User: The target is RecO, a DNA repair protein from Streptococcus thermophilus: MQKLESRGVILFNRNYRENDKLVKIFTKQAGKRMFFVRGGGSGKLSAVIQPLNIAEFMMTVNDEGLSFIEDYSQAESFKEITSDIFKLSYATYLAALTDAAIADGVVDAELFAFLEKTLVLMEEGLDYEILTNIFEIQVLDRFGVRLNFHECVFCHRVGLPFDFSYKFSGLLCPNHYEEDERRSHLDPNVPYLLDRFQGLSFEELRSISVKDEMKRKLRQFIDELYDNYVGIHLKSKKFIDNLNSWGHIMSKEDNAD

The starting design is an 80-residue minibinder: MKPIIKAVDGGEDLSSYIIDKYQKAQLLKFFKKRNLVIEIDDSGPDGESTVTISKKYSKEQRKFLADLLDMMFGDDPEED

A model of the two together, with the target as the first chain:
Amino acid sequence: MQKLESRGVILFNRNYRENDKLVKIFTKQAGKRMFFVRGGGSGKLSAVIQPLNIAEFMMTVNDEGLSFIEDYSQAESFKEITSDIFKLSYATYLAALTDAAIADGVVDAELFAFLEKTLVLMEEGLDYEILTNIFEIQVLDRFGVRLNFHECVFCHRVGLPFDFSYKFSGLLCPNHYEEDERRSHLDPNVPYLLDRFQGLSFEELRSISVKDEMKRKLRQFIDELYDNYVGIHLKSKKFIDNLNSWGHIMSKEDNAD
Amino acid sequence: MKPIIKAVDGGEDLSSYIIDKYQKAQLLKFFKKRNLVIEIDDSGPDGESTVTISKKYSKEQRKFLADLLDMMFGDDPEED
Repeated sequence: MQKLESRGVILFNRNYRENDKLVKIFTKQAGKRMFFVRGGGSGKLSAVIQPLNIAEFMMTVNDEGLSFIEDYSQAESFKEITSDIFKLSYATYLAALTDAAIADGVVDAELFAFLEKTLVLMEEGLDYEILTNIFEIQVLDRFGVRLNFHECVFCHRVGLPFDFSYKFSGLLCPNHYEEDERRSHLDPNVPYLLDRFQGLSFEELRSISVKDEMKRKLRQFIDELYDNYVGIHLKSKKFIDNLNSWGHIMSKEDNAD
Repeated sequence: MKPIIKAVDGGEDLSSYIIDKYQKAQLLKFFKKRNLVIEIDDSGPDGESTVTISKKYSKEQRKFLADLLDMMFGDDPEED
């Protein structure tokens, strides 16, 4: 049992018993943990424990079993994110992806800073689709997936029109396309952008602009990478995948009326 | 307080979710802004409401709304 203060992001919460909550918080100093919040449905902590909120939490951390929130300060809610169904869906996905990417109790201050900055930039109005793609590429190593988007897997040359090979888990330059008859046949700009995404600091994220056609290609390939190498299935991602198909139908007065 | 998950064929077994007052406020804001209808029962314990997808929606609309509510208020971020 250890008492400490840490910045934390609410990843999700769930009802527990009649008026309590279990709350998954990613903390900068104590890692990701499940917290018990008595009276979390209606008490003094009920507002701050809503998903995607950030605050400085005063907590009691247990290495085994549930931890507890004592108090908080400097709470921030993302009003633009939480009022926009697209931004909310993408931010919820980032939180769920973070939860999946690291084990409970593991301290990862760099991932914490990256998640926090990504949410802040999304709140400011940067392209949430591209921000999400960058996050997805950078978090792959937390799933044990380390892909080299910089050079050919055979000859190590750089700066060529690369394709991707699942057989070799890497890039093929034109001299080596024939090494995998089932290579991806990517637009070469896709691996080029993923190389850039993999190397970006979040301070470099401002004013990113990618055309819609390229965004679709990035989304498709990143989805394939996750299906092949990670294999997680998140409710928020499922909703995002369906959102472009049905979102506008649900946004207007009943079609029959 | 376990949600009964499923919008099934014909819409008979609609999903219901127990939500707190902040989740209710967020949900009402989304639905009001888009002129969508949802059924809310406030008769439960203090600070809790039960939300149910309206039966007036088509099968496809109910599936979309069920996925939305599950994303927002479900117990587990991962799919079953």

How does it sit on the target?

Advisor: The binder's second helix lays F64, L68, M71 and M72 across a largely hydrophobic target surface that includes I85, L88, F239, W246 and M250. Its first helix lies by target T82 and S83, its D20 pairs with target K21, and its acidic tail follows target H233 to K238. All structures and binding changes here are computed, with no confirmation by measurement.

User: What would you expect the binder replacement D75N to do to binding?

Advisor: Probably weaken it. Binder D75, in the tail, only grazes target F12 and R14. Asparagine rests against R14, but the pose shifts and binder D20 loses its salt bridge to target K21. The starting design remains the baseline.

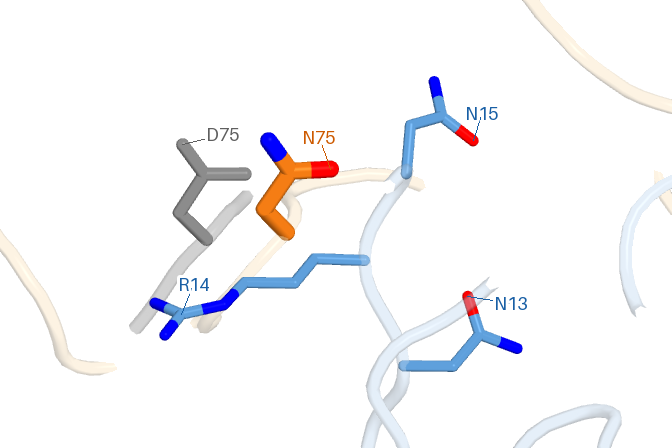
D75N near target N13, R14 and N15, with the old side chain gray, the new one orange and target residues blue. Each close-up shows one of several predicted models, with close polar atoms joined by dashes; only those that persist from model to model count as bonds in the text.

User: Weaker or stronger with D75T?

Advisor: Much weaker, by prediction. Threonine also meets target R14, while hydrogen bonds from binder I18 to target N15 and binder D20 to target Q50 disappear. Both neutral replacements fare badly, so a negative charge near R14 may matter.

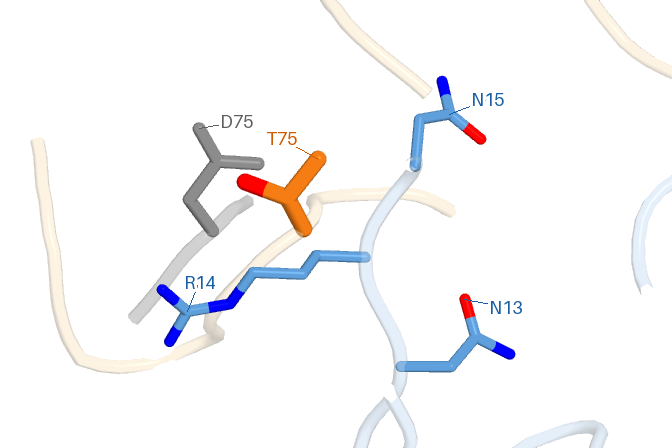
D75T beside target N13, R14 and N15.

User: Would F64I help or hurt?

Advisor: It is predicted to hurt badly. Binder F64 nestles among target F239, W246 and M250. The variant cannot be placed reliably, so its contacts are unknown, but a smaller, branched side chain plausibly cannot fill the ring's space.

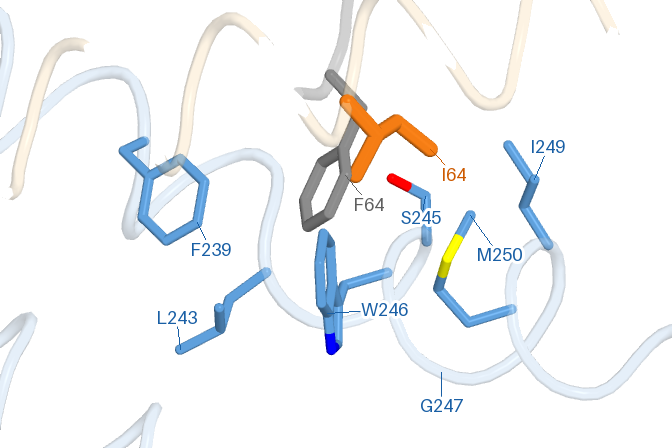
F64I with target F239, W246, I249 and M250.

User: What should I expect from E78L?

Advisor: Probably no real change. Glutamate in the binder's tail leans on target L234, whereas leucine only skims H233 to K235. Neither seems to contribute much.

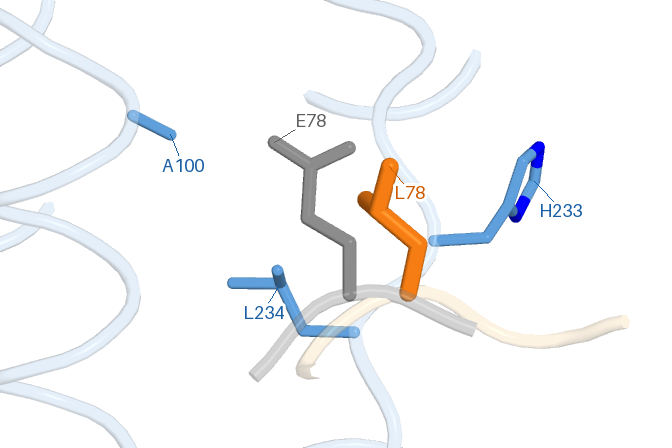
E78L near target A100, H233 and L234.

User: Is binding weaker or stronger with E79N?

Advisor: Weaker, in the model. Binder E79 has a backbone hydrogen bond with target H233 and a salt bridge with K238. Asparagine trades these for a backbone hydrogen bond to target K235, apparently a poor exchange on this basic patch.

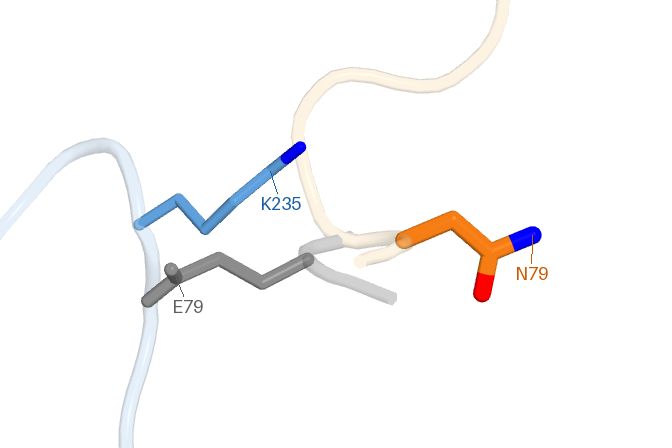
E79N by target K235, with the old binder overlaid on the new pose.

User: Does F30H help or hurt?

Advisor: It is predicted to help. On the binder's first helix, phenylalanine touches target T82, S83 and L88. Histidine hydrogen-bonds to the T82 backbone, as binder Q26 stops doing so, and also reaches target D84 and I85. A polar ring likely suits this mix of exposed backbone and hydrophobic side chains. F30H joins the baseline.

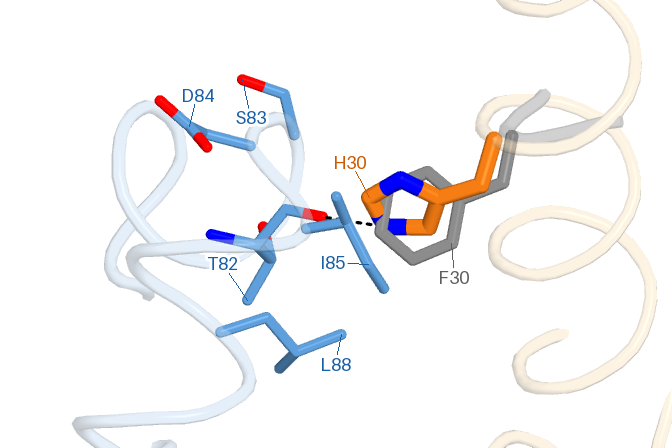
F30H among target T82, S83, D84, I85 and L88.

User: What would D46Y do, if anything?

Advisor: Probably strengthen binding. Aspartate in this binder loop hardly reaches target S42, while tyrosine lies against target E18 and N19. Added surface and the removal of a negative charge near E18 could both contribute. D46Y is carried forward too.

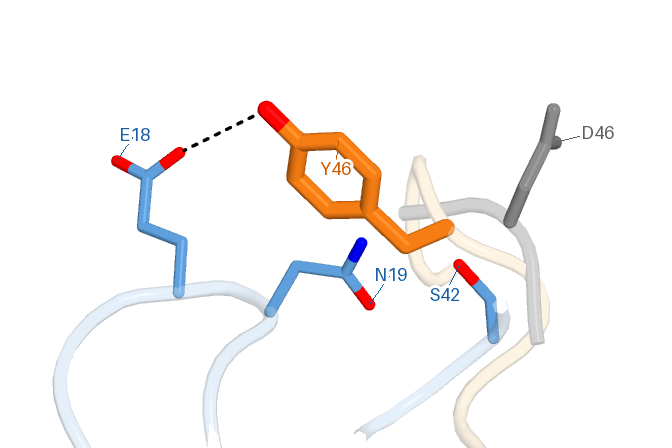
D46Y with target E18, N19 and S42.

User: Weaker or stronger: the variant with E78Y?

Advisor: Stronger, as modelled. Tyrosine keeps glutamate's contact with target L234, extends over D99 and A100, and hydrogen-bonds to D99 and the A100 backbone. Leucine gives no gain here, which suggests that the ring's reach and its hydroxyl matter. The baseline becomes F30H/D46Y/E78Y.

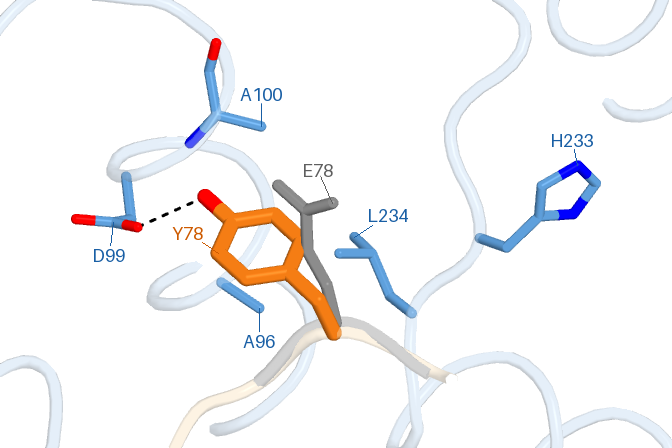
E78Y beside target A96, D99, A100, H233 and L234.

User: Would D67S help or hurt the interaction?

Advisor: Neither, really, by prediction. In the baseline, D67 on the binder's second helix forms a salt bridge with target K238, which serine merely brushes. The bridge may be worth little, as is common where water competes for the charges. D67 stays.

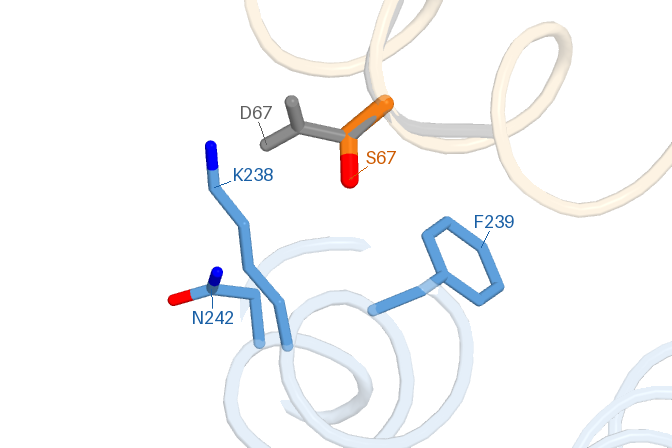
D67S near target K238, F239 and N242.

User: What do you expect of E48Y?

Advisor: Probably nothing much. Glutamate on the binder's third strand scarcely meets target E18. Tyrosine settles against target G41, but binder L36 and M72 lose contact with target M250 and L88 respectively, perhaps cancelling any gain. It is not kept.

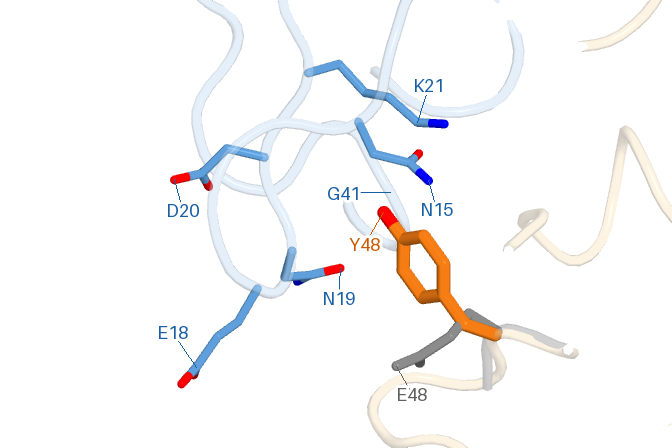
E48Y with target E18, N19, K21 and G41.

User: Does R34I make binding weaker or stronger?

Advisor: Weaker, the prediction says. Arginine and isoleucine both touch target W246 from the binder's first helix, so the contacts do not explain the drop.

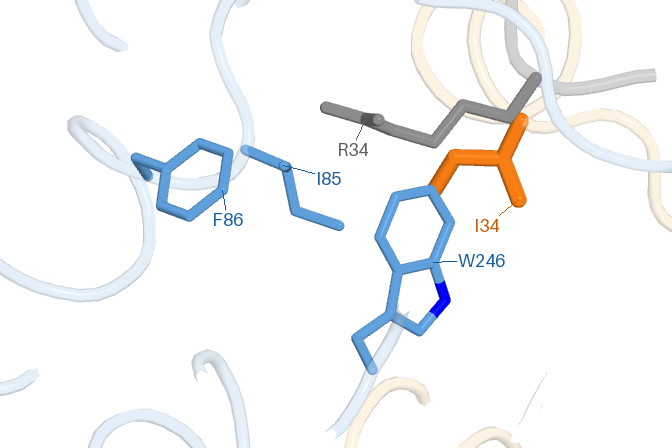
R34I beside target I85, F86 and W246.

User: Would N35Y help or hurt?

Advisor: It is expected to hurt a great deal. Asparagine in this binder loop just grazes target K252, and tyrosine finds no lasting partner. Binder K33 loses its hydrogen bond to target S83, and binder Q61 its contact with target M250. Asparagine tolerates unusual backbone angles, so it may be shaping the turn.

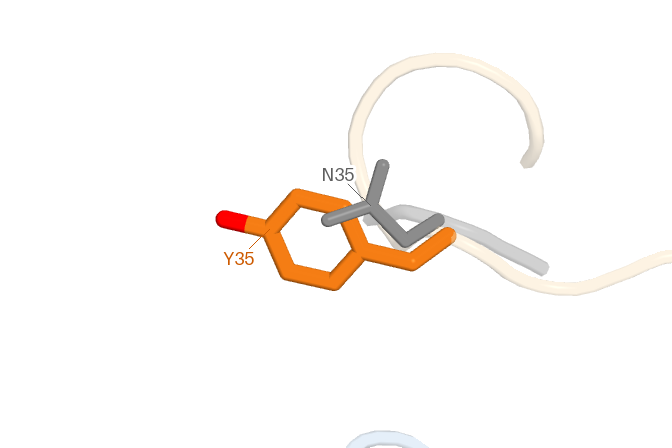
N35Y, with no target residue close enough to draw.

User: What effect would you expect from D20A?

Advisor: Probably much weaker binding. From its loop, binder D20 forms a salt bridge with target K21, touches G41 and hydrogen-bonds to Q50. Alanine retains only a faint contact with K21. Binder Y22 picks up a hydrogen bond to that lysine, seemingly too little to replace the carboxylate.

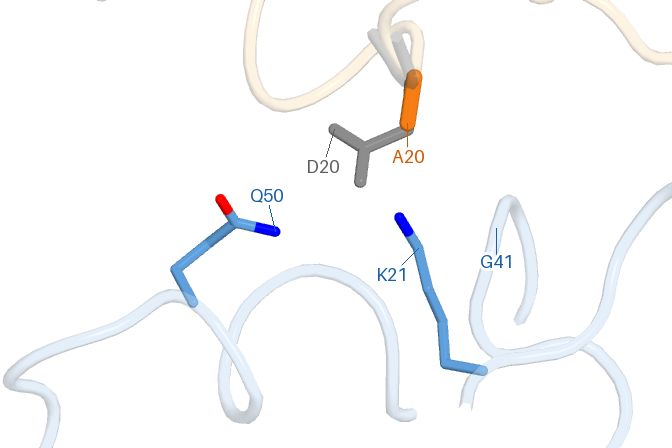
D20A with target K21, G41 and Q50.

User: Weaker or stronger with R34W?

Advisor: Neither, as computed. Tryptophan keeps arginine's contact with target W246 and adds I85, without a clear benefit. Given the isoleucine variant, this helix position may accept long or large side chains better than branching near the backbone. R34 stays.

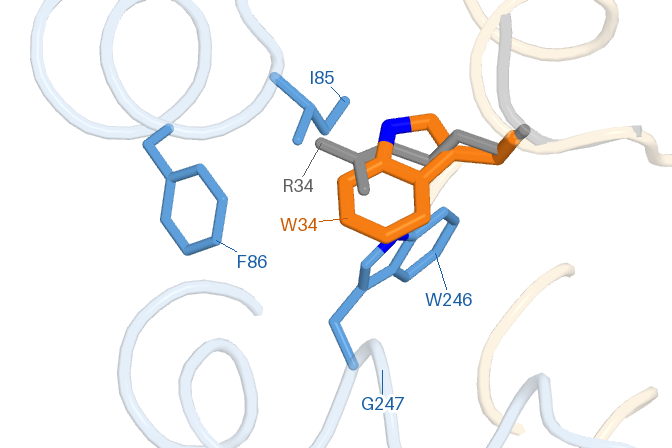
R34W near target I85, F86, W246 and G247.

User: Does M72V help or hurt?

Advisor: It hurts severely in the model. Methionine stretches from the binder's second helix to target L88, which valine can hardly reach. Valine is also less comfortable in helices, which may add to the cost.

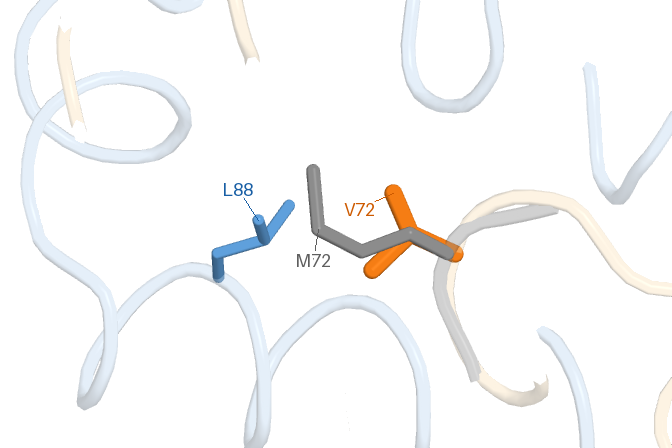
M72V beside target L88.

User: What would Q61M do to binding?

Advisor: Probably weaken it. Binder Q61, on the second helix, touches target I249 and M250 and hydrogen-bonds to the I249 backbone. Methionine contacts target I249 and E253 but cannot donate that bond, and binder Y57 and L65 lose touch with target M250. The amide may hold this edge in place.

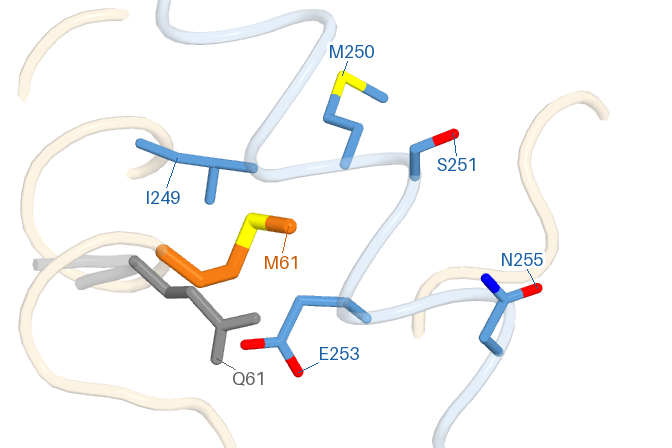
Q61M with target I249, M250 and E253.

User: Is the D76M variant weaker or stronger?

Advisor: Neither, by prediction. Both residues rest on target F12 and bond to target K235 through the binder's backbone, which likely makes the side chain less important. The baseline is unchanged.

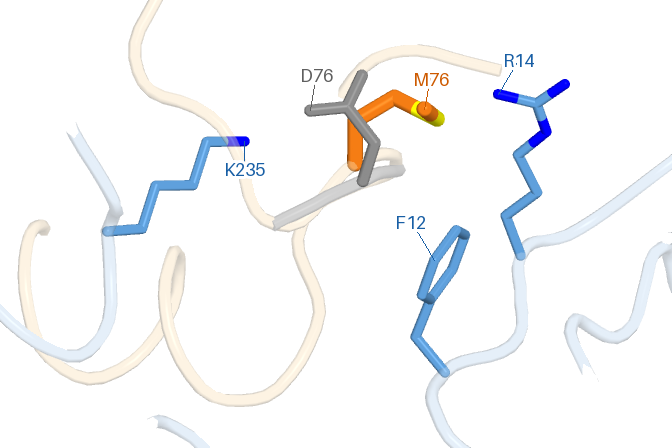
D76M near target F12, R14 and K235.

User: Would Y78I help or hurt?

Advisor: It is predicted to hurt. Isoleucine gives up tyrosine's hydrogen bonds and contacts with target D99 and A100, and only skims H233 to K235. As with leucine, hydrophobicity alone seems insufficient here.

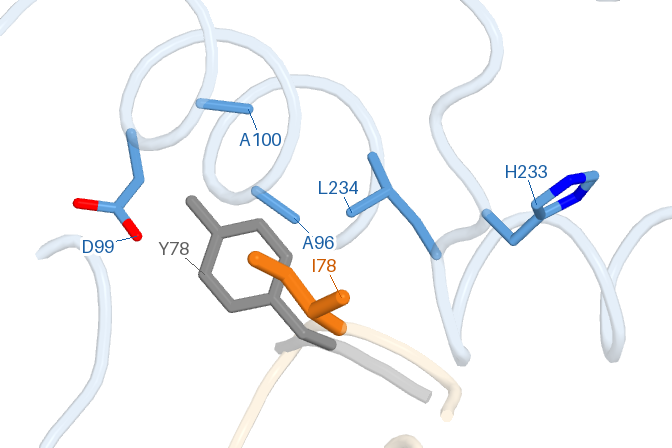
Y78I with target A96, D99, A100, H233 and L234.

User: Which design comes out best overall?

Advisor: F30H/D46Y/E78Y, with a confidently modelled interface and far better predicted binding than the start: MKPIIKAVDGGEDLSSYIIDKYQKAQLLKHFKKRNLVIEIDDSGPYGESTVTISKKYSKEQRKFLADLLDMMFGDDPYED

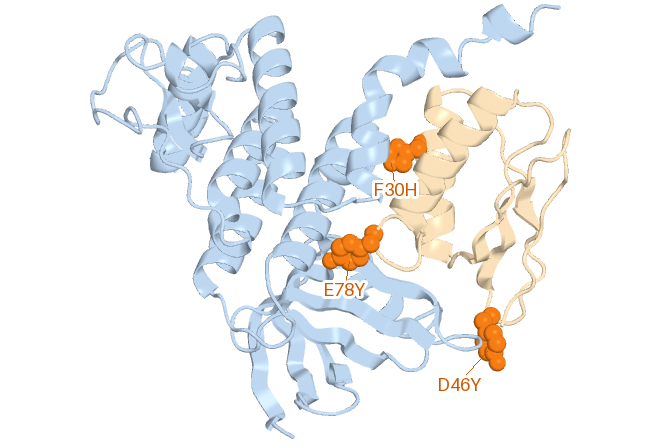
The final complex, with the target pale blue, the binder pale orange and the F30H/D46Y/E78Y side chains as orange spheres.

User: What does this target want from a binder?

Advisor: The predictions favor large hydrophobic side chains on the second helix: aromatic F64 against target F239, W246 and M250, and long M72 reaching target L88. Around them they favor well-placed polar groups, namely binder D20 at target K21 and Q50, binder H30 and Q61 at exposed target backbone, and acidic D75 and E79 near the target's basic residues. Tyrosines suit the edges, with binder Y46 against target E18 and N19, and binder Y78 bonding to target D99 and A100.

They disfavor short, branched side chains at binder positions 34, 64, 72 and 78, removing the charge at 20, 75 or 79, and swapping the amides of N35 and Q61 for tyrosine and methionine. Binder positions 48, 67 and 76 tolerate the replacements tried, and an extra contact alone does not ensure better predicted binding.